# FlgN minibinder: mutations along a two-helix interface

The chemical problem here is a long, mostly helical groove that is greasy in the middle and charged along its edges. F13, F20, L23, L94, M101, I104 and F108 of the target offer oily surface, while E43, E53, D54 and R105 sit close by and need polar or charged partners. A binder has to bury carbon without stranding charge.

The target is FlgN from Fervidobacterium, a member of a family of chaperones for flagellar export. The binder is a 65-residue minibinder that lays two helices on it. Every structure and every binding outcome below is a computer prediction; nothing has been measured.

Target sequence: MLIDNLKNEIRVFDSMIQAFRGLESAVLNRQTDMLSRYAVTIEELSLEISRLEDERDVILKKMGYQSVKDYIDKSTASDAPQIAYLAAEIVEKLNELTIVMNSIRQIFEFENNYFEFLNNLVRGVNPSPNYSFNQNKQGVSAYTTNYNTSRYDSLK

Starting binder: GPAQELIRLLREQRERLLAEAARQGRPPAQARAEAVIENNFDLPEFVRRSLFGEDVSPVFRRVAA

Predicted structure:
Amino acid sequence: MLIDNLKNEIRVFDSMIQAFRGLESAVLNRQTDMLSRYAVTIEELSLEISRLEDERDVILKKMGYQSVKDYIDKSTASDAPQIAYLAAEIVEKLNELTIVMNSIRQIFEFENNYFEFLNNLVRGVNPSPNYSFNQNKQGVSAYTTNYNTSRYDSLK
Amino acid sequence: GPAQELIRLLREQRERLLAEAARQGRPPAQARAEAVIENNFDLPEFVRRSLFGEDVSPVFRRVAA
Repeated sequence: MLIDNLKNEIRVFDSMIQAFRGLESAVLNRQTDMLSRYAVTIEELSLEISRLEDERDVILKKMGYQSVKDYIDKSTASDAPQIAYLAAEIVEKLNELTIVMNSIRQIFEFENNYFEFLNNLVRGVNPSPNYSFNQNKQGVSAYTTNYNTSRYDSLK
Repeated sequence: GPAQELIRLLREQRERLLAEAARQGRPPAQARAEAVIENNFDLPEFVRRSLFGEDVSPVFRRVAA
């Protein structure tokens, strides 16, 4: 029961990591249809993670434990070493997930900074002294795009 | 439970992000991809806190802001 919940969550995280890697590829290759499909898949997987997390809370409460760590620290059951292994595996999946999400976020930040740079050139605003974009790509349009937003550059 | 409540809050955040992207004229598919990143960015911290029996309220405060 607890083992099955942890194994199921590992499988869902693996699928989620793969979906995020697909999203990353779709962003880099400008595959608009694939962006939507991976986003939907990730949303469904997030729902499944939430279900598994709440399910585990019920399982642990019925057994008299507050968390997986509490079970590992206090339980004399023979499955405690396997539970500890599975928990460590989940932590490794969380690390992988964070890495891929950061990678995608950096792609979005690069795109936003590029559009900010072009927008400033169109308006005649002097770039910041520490502006690092490749200025050889400047546009000569007078148009200021409304497409550019810096909202996703701020960490939530 | 707490995890499903977090997802409910994140869905509200997604709707706000998509509405703002539409107001700014941003492409819908890219806006959804950006929202998916923002919605899941704090999920690893939530799960880690849950596994170790740590207080999850900092995650909720960040999402609800």

In the starting model, helix 1 (near A3, I7 and R14) runs by S50, D54 and E43 of the target. Helix 2, from about A29 to F52, covers most of the greasy groove. Each mutant is compared with the current lead, which at first is this starting design.

## V47->F, E34->D and R62->F

Swap in V47->F, E34->D and R62->F together and the binder ends up weaker, by prediction, so the lead is unchanged. V47, in helix 2, packs on F13, E53 and L94 of the target. F47 keeps those and adds I49, D34 still packs on F108, and F62 finds Y152 and L155. More contact doesn't bring a better prediction here. Perhaps the bulky ring fits less comfortably than valine, but the three mutations aren't separated.

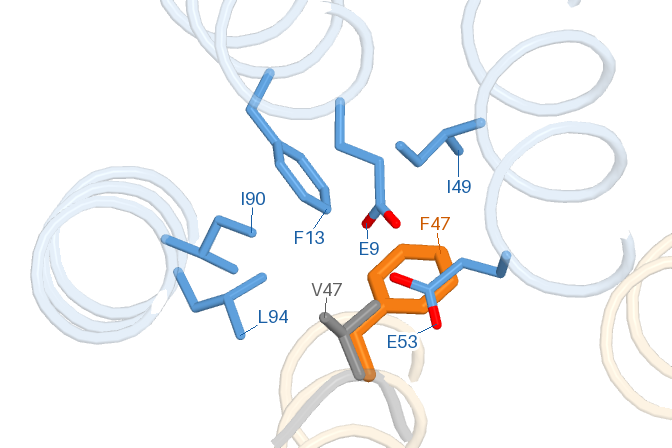
V47->F with the old side chain in gray, the new one in orange and the target's residues, including F13, I49, E53 and L94, in blue. Each close-up shows one of several predicted models, with close polar atoms joined by dashes; the text goes by what most predictions agree on, which may be fewer bonds.

## N40->P and E20->R

The N40->P, E20->R mutant, set against the current lead, is predicted to be a far weaker binder of the target, and it is dropped. N40 sits mid-helix 2, packing on M16 and F20 and hydrogen-bonding to S46. P40 touches I42 and E43 instead, and the whole pose shifts. R20, in helix 1, gains a salt bridge with the target's E44, which doesn't rescue the prediction. A likely factor is that proline can't hydrogen-bond through its side chain and fits poorly inside a helix.

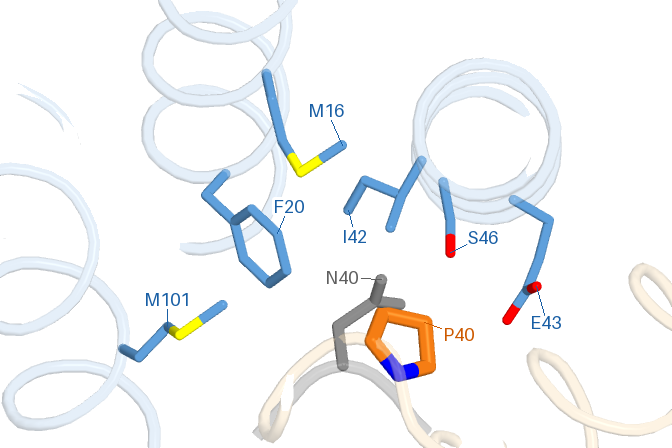
N40->P beside the target's M16, F20, I42, E43 and S46.

## A33->S and E38->S

Where A33->S and E38->S are made, this binder's predicted affinity slips a long way, and the lead stands. Both positions are in helix 2. A33 packs on the target's L23, whereas S33 only grazes L23, L35, A39 and F108. E38 has a salt bridge with R105; S38 has no steady partner. The pose also moves, loosening helix 1 near S50 and D54. Plausibly the lost charge pair and a polar group in a greasy spot both hurt, though the pair can't be split.

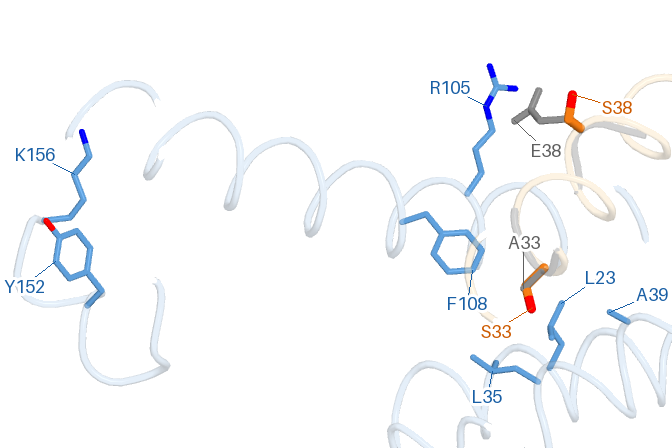
A33->S and E38->S, with the target's L23, L35, A39, R105 and F108 among the residues drawn.

## I7->L, Q13->L and R48->W

When I7->L, Q13->L and R48->W were modeled, the complex with the target was destabilized, according to the prediction, and the lead carries on unchanged. I7, in helix 1, packs on S46, L47 and S50. In the shifted pose L7 merely brushes L121, and L13 has only faint contact with Y114 and L118. W48, in helix 2, does pack on V91, where R48 made marginal contact. The pose shift may matter more than any single side chain; the contacts don't say which mutation causes it.

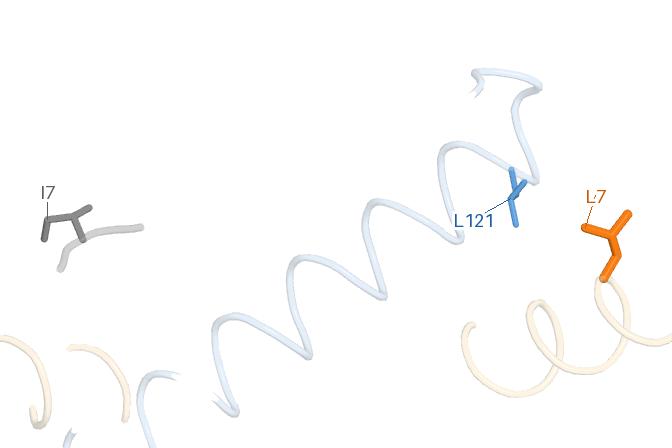
I7->L near the target's L121, with the old binder laid onto the new pose.

## R32->W, P27->L and L43->N

Swap in R32->W, P27->L and L43->N and the binder ends up much weaker in the prediction, so none is kept. R32, early in helix 2, packs on A39 and has a salt bridge with E43. W32 packs on A39 and V40 and hydrogen-bonds to E43, but it carries no positive charge. L43 fills a space by M16 and I49, while N43 barely reaches S46. P27 is in the loop before helix 2, and neither it nor L27 has a steady contact. Losing charge at 32 and greasy packing at 43 are both reasonable suspects.

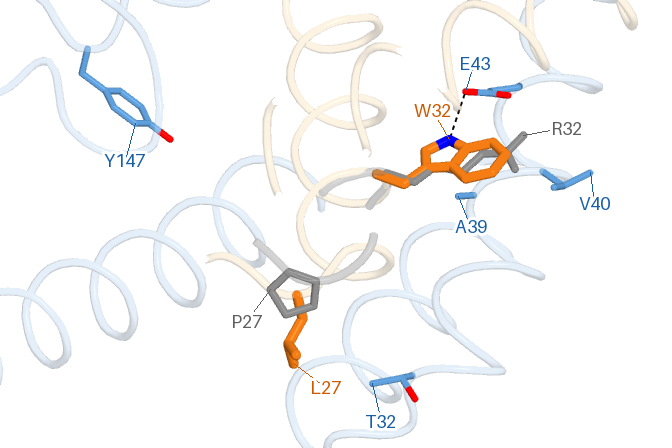
R32->W and P27->L, with the target's T32, A39, V40, E43 and Y147.

## I37->Y and P2->H

The I37->Y, P2->H mutant, set against the current lead, is a far weaker binder of the target by prediction, and the lead remains. I37 lies at the heart of helix 2, on F20, M101, I104 and R105. Y37 trades F20 for F108 and adds a hydrogen bond to the backbone of M101. P2, at the start of helix 1, only grazes D54 and D57, and H2 has no steady contact. One inference is that a larger, partly polar side chain suits this oily spot less well than isoleucine.

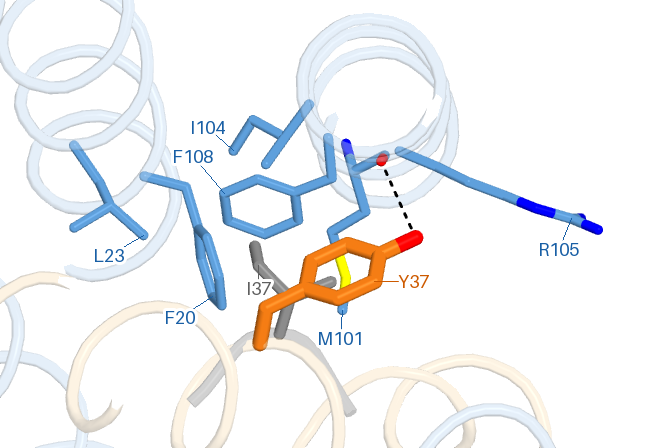
I37->Y among the target's F20, L23, M101, I104, R105 and F108.

## R26->K, Q4->R and F52->S

Where R26->K, Q4->R and F52->S are made, this binder's predicted affinity climbs, and the triple mutant becomes the current lead. K26, in the loop, still packs on the target's Y147. R4, in helix 1, keeps the hydrogen bond from its backbone to D54. F52, at the end of helix 2, packs on K69 and V91, while S52 barely meets S67 and K69. Elsewhere R48 gains L94, but A33 loses L23. The contacts don't clearly explain the gain; added positive charge near D54 may help.

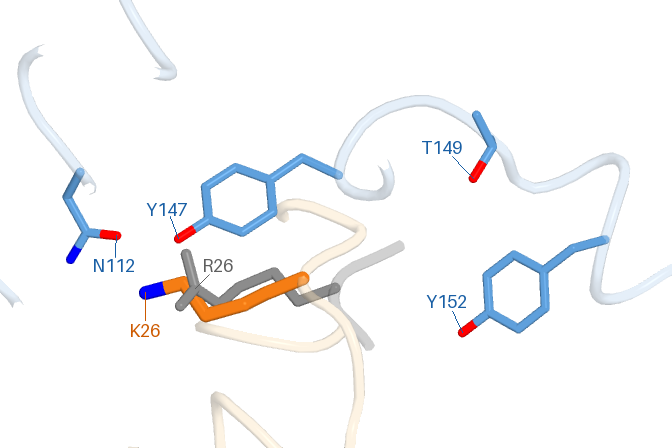
R26->K with the target's N112, Y147, T149 and Y152.

## R32->Y and Q24->E

When R32->Y and Q24->E were modeled, the complex with the target was strongly destabilized in the prediction, so the new lead holds. Y32 packs on S36, A39, V40 and E43 and hydrogen-bonds to E43, which is more contact than R32 makes. What it lacks is the salt bridge. Q24, late in helix 1, only brushes Y147, and E24 has nothing steady. As with W32, a neutral ring beside E43 may be a poor trade for a positive charge.

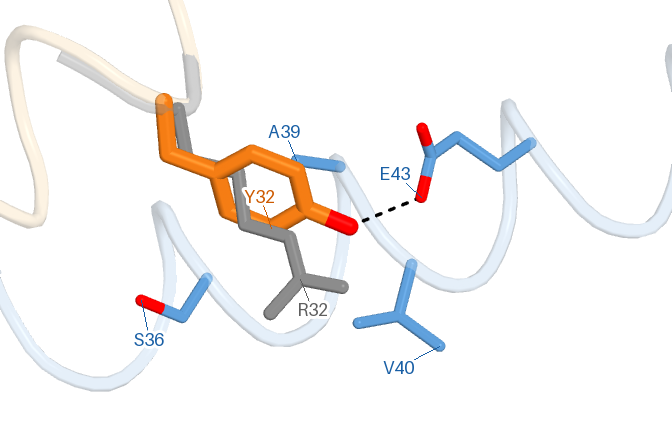
R32->Y with the target's S36, A39, V40 and E43.

## S50->N, R4->V and E38->Q

Swap in S50->N, R4->V and E38->Q and the binder ends up weaker, the model predicts, and the lead is kept. N50, in helix 2, hydrogen-bonds to both E53 and D57, where S50 reaches E53 alone. V4 keeps the backbone hydrogen bond to D54 but gives up arginine's charge. Q38 only grazes R105, so that salt bridge is gone. The lost charges at 4 and 38 could outweigh the extra hydrogen bond, but the trio can't be divided.

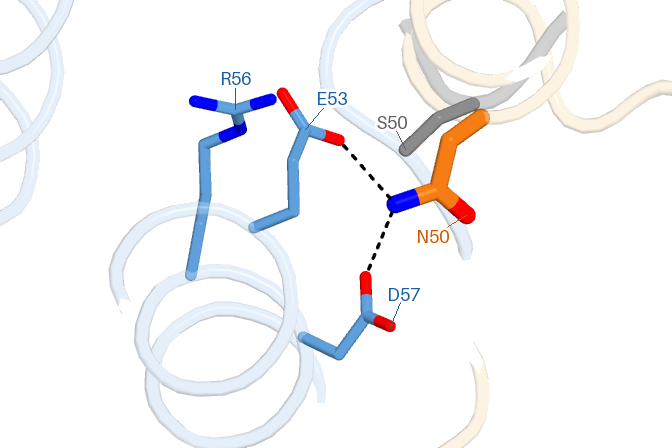
S50->N with the target's E53, R56 and D57.

## L51->H, A3->S and E34->L

The L51->H, A3->S, E34->L mutant, set against the current lead, is predicted to be a far weaker binder of the target, and the lead stays. L51, near the end of helix 2, packs on V68 and I90 and joins backbone hydrogen bonds with V68 and K69. A3 packs on S50, and E34 on F108. The mutant's predicted placement is too uncertain to read its new contacts. Histidine is more polar than leucine, which may suit the V68 and I90 surface poorly.

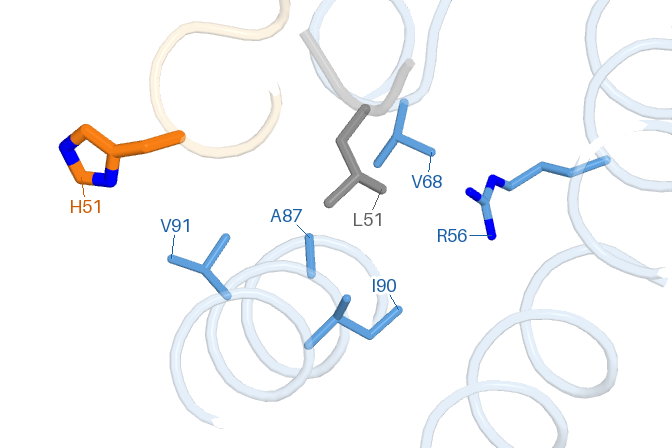
L51->H laid onto the earlier design's pose, with the target's R56, V68, A87, I90 and V91.

## L51->F and I7->L

Where L51->F and I7->L are made, this binder's affinity is preserved, as far as the prediction can tell, and the lead is left as it was. F51 keeps V68, I90 and the backbone hydrogen bonds, and adds R56 and A87. L7 keeps L47 but loses S50, and V47 lets go of F13. The likely reading is that a greasy side chain at 51 can grow into a ring without much net change.

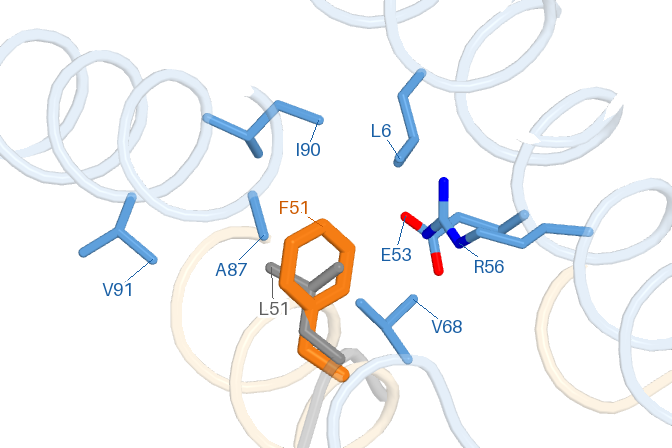
L51->F with the target's R56, V68, A87, I90 and V91 among the residues drawn.

## L51->M and A33->M

When L51->M and A33->M were modeled, the complex with the target was predicted to be greatly destabilized, and the lead goes on. M51 keeps the backbone hydrogen bonds and packs on A87 and I90. M33 packs on L23, L35 and F108, all of which A33 touches lightly or not at all. Yet R32 loses A39 and L43 loses M16. The longer side chain at 33 may crowd its neighbors, though M51 can't be cleared.

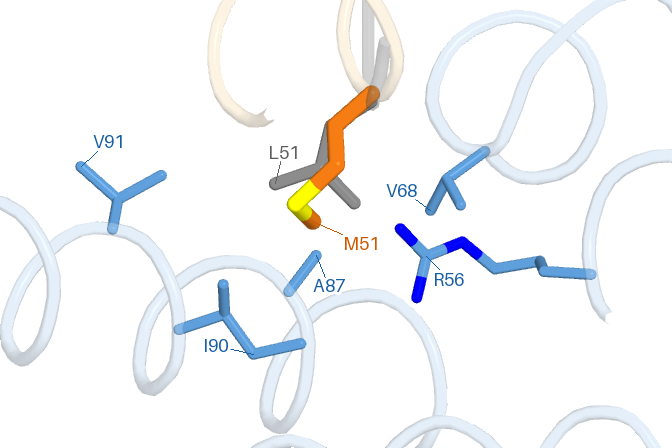
L51->M with the target's R56, V68, A87, I90 and V91.

## Q30->E and A3->G

Swap in Q30->E and A3->G and the binder ends up stronger, by prediction, and this double mutant is the new current lead. G3 keeps its backbone hydrogen bonds to S50 and D54 while losing side-chain packing on S50. Q30, in helix 2, packs on Y143 and hydrogen-bonds to Y147; E30 gives those up and sits near E111, a like charge. A29 now packs on L35. On paper these contacts look worse, so they don't explain the gain.

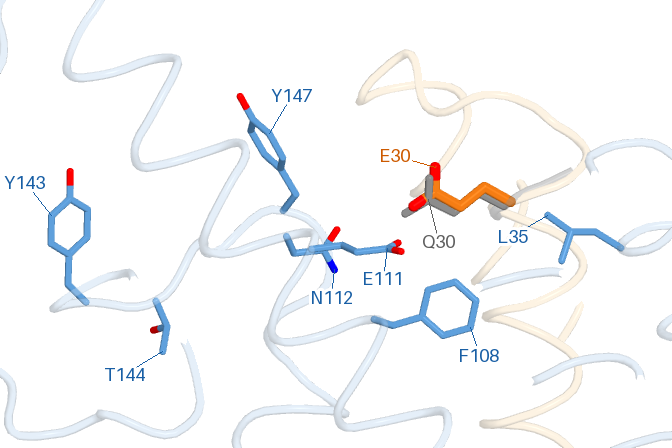
Q30->E with the target's F108, E111, Y143 and Y147 among the residues drawn.

## A29->L, D42->Q and F46->R

The A29->L, D42->Q, F46->R mutant, set against the current lead, is a far weaker binder of the target in the prediction, and it isn't carried forward. L29 swaps L35 for T32, and the pose shifts. F46 packs on E53, but R46 barely touches it despite the opposite charge. D42 has no steady contact before or after. E30 gains a salt bridge with the target's R30, while R4 and S50 lose their hydrogen bonds. Extra bulk at 29 may contribute, but F46->R is just as suspect.

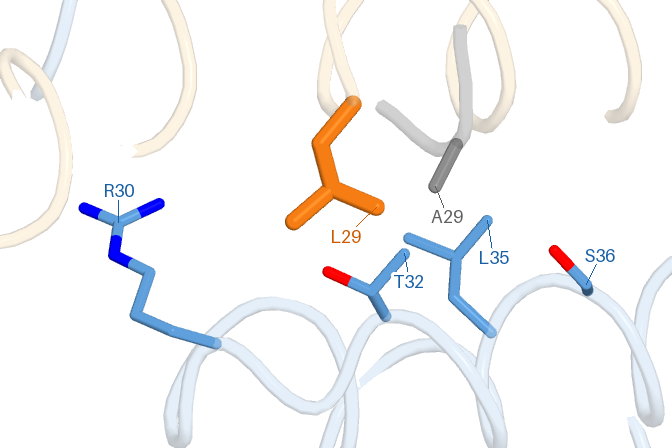
A29->L with the target's R30, T32, L35 and S36.

## I37->V and F41->E

Where I37->V and F41->E are made, this binder's affinity slips badly in the prediction, and the lead is retained. V37 still packs on F20 and I104 but loses L23. F41 packs on M101, N102 and R105; E41 forms a salt bridge with R105 instead, and E38 loses its own. The charge pair is moved rather than added, and an aromatic surface is spent on it, which probably costs more than it returns.

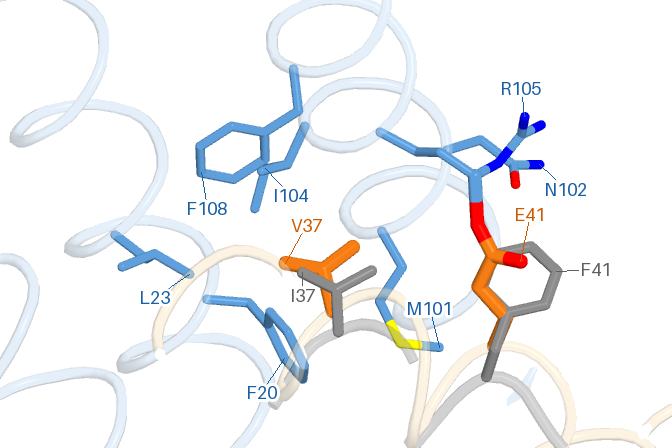
I37->V and F41->E with the target's F20, L23, M101, I104 and R105 among the residues drawn.

## I37->L, E34->K and P2->V

When I37->L, E34->K and P2->V were modeled, the complex with the target was severely destabilized, again by prediction, so the lead is untouched. In the lead, I37 packs on F20, L23 and I104, E34 packs on F108, and P2 grazes D54 and D57. The mutant has no placement reliable enough to show what replaces them. K34 reverses a charge and L37 only reshapes a greasy side chain, but the contacts can't assign the loss.

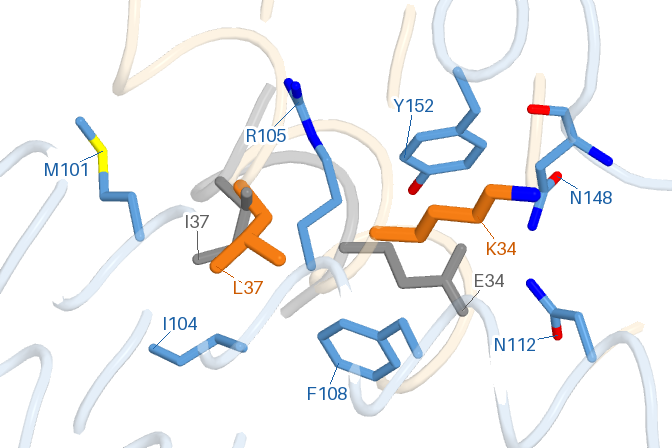
I37->L and E34->K laid onto the earlier design's pose, with the target's M101, I104, R105 and F108 among the residues drawn.

## The final design

The best design overall is the lead set by Q30->E and A3->G, which also carries Q4->R, R26->K and F52->S. It is predicted to bind far better than the starting design.

Final binder: GPGRELIRLLREQRERLLAEAARQGKPPAEARAEAVIENNFDLPEFVRRSLSGEDVSPVFRRVAA

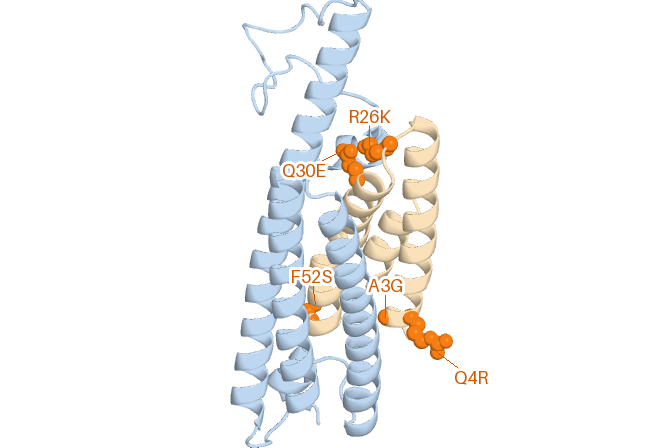
The whole final complex, with the target in pale blue, the binder in pale orange and the side chains that differ from the start as orange spheres.

## What this target wants from a binder

The predictions favor a greasy stripe along helix 2. I37 faces F20, L23 and I104, and the mutants with Y, V or L there all fare much worse, though always alongside other mutations. F41 over M101, L43 by M16 and I49, and L51 by V68 and I90 belong to the same stripe. Position 51 seems to accept phenylalanine; methionine and histidine appear only in poor combinations.

A33 seems to want to stay small and nonpolar, since both S and M come with large predicted losses. Around the stripe, charge should match: E38 toward R105, and a positive side chain at 32 near E43. In the final model R32 mainly packs on A39 while R14 pairs with E43, so the case for R32 rests on the poor showing of W and Y. N40, with its hydrogen bond to S46, is best left alone, and proline there is best avoided.

The edges look more forgiving. Positions 3, 4, 26, 30 and 52 all change in the final design, with backbone hydrogen bonds at 3 and 4 kept. Which of those mutations matter most remains open, and added contact alone is a poor guide: several mutants gain it and are still predicted to bind worse.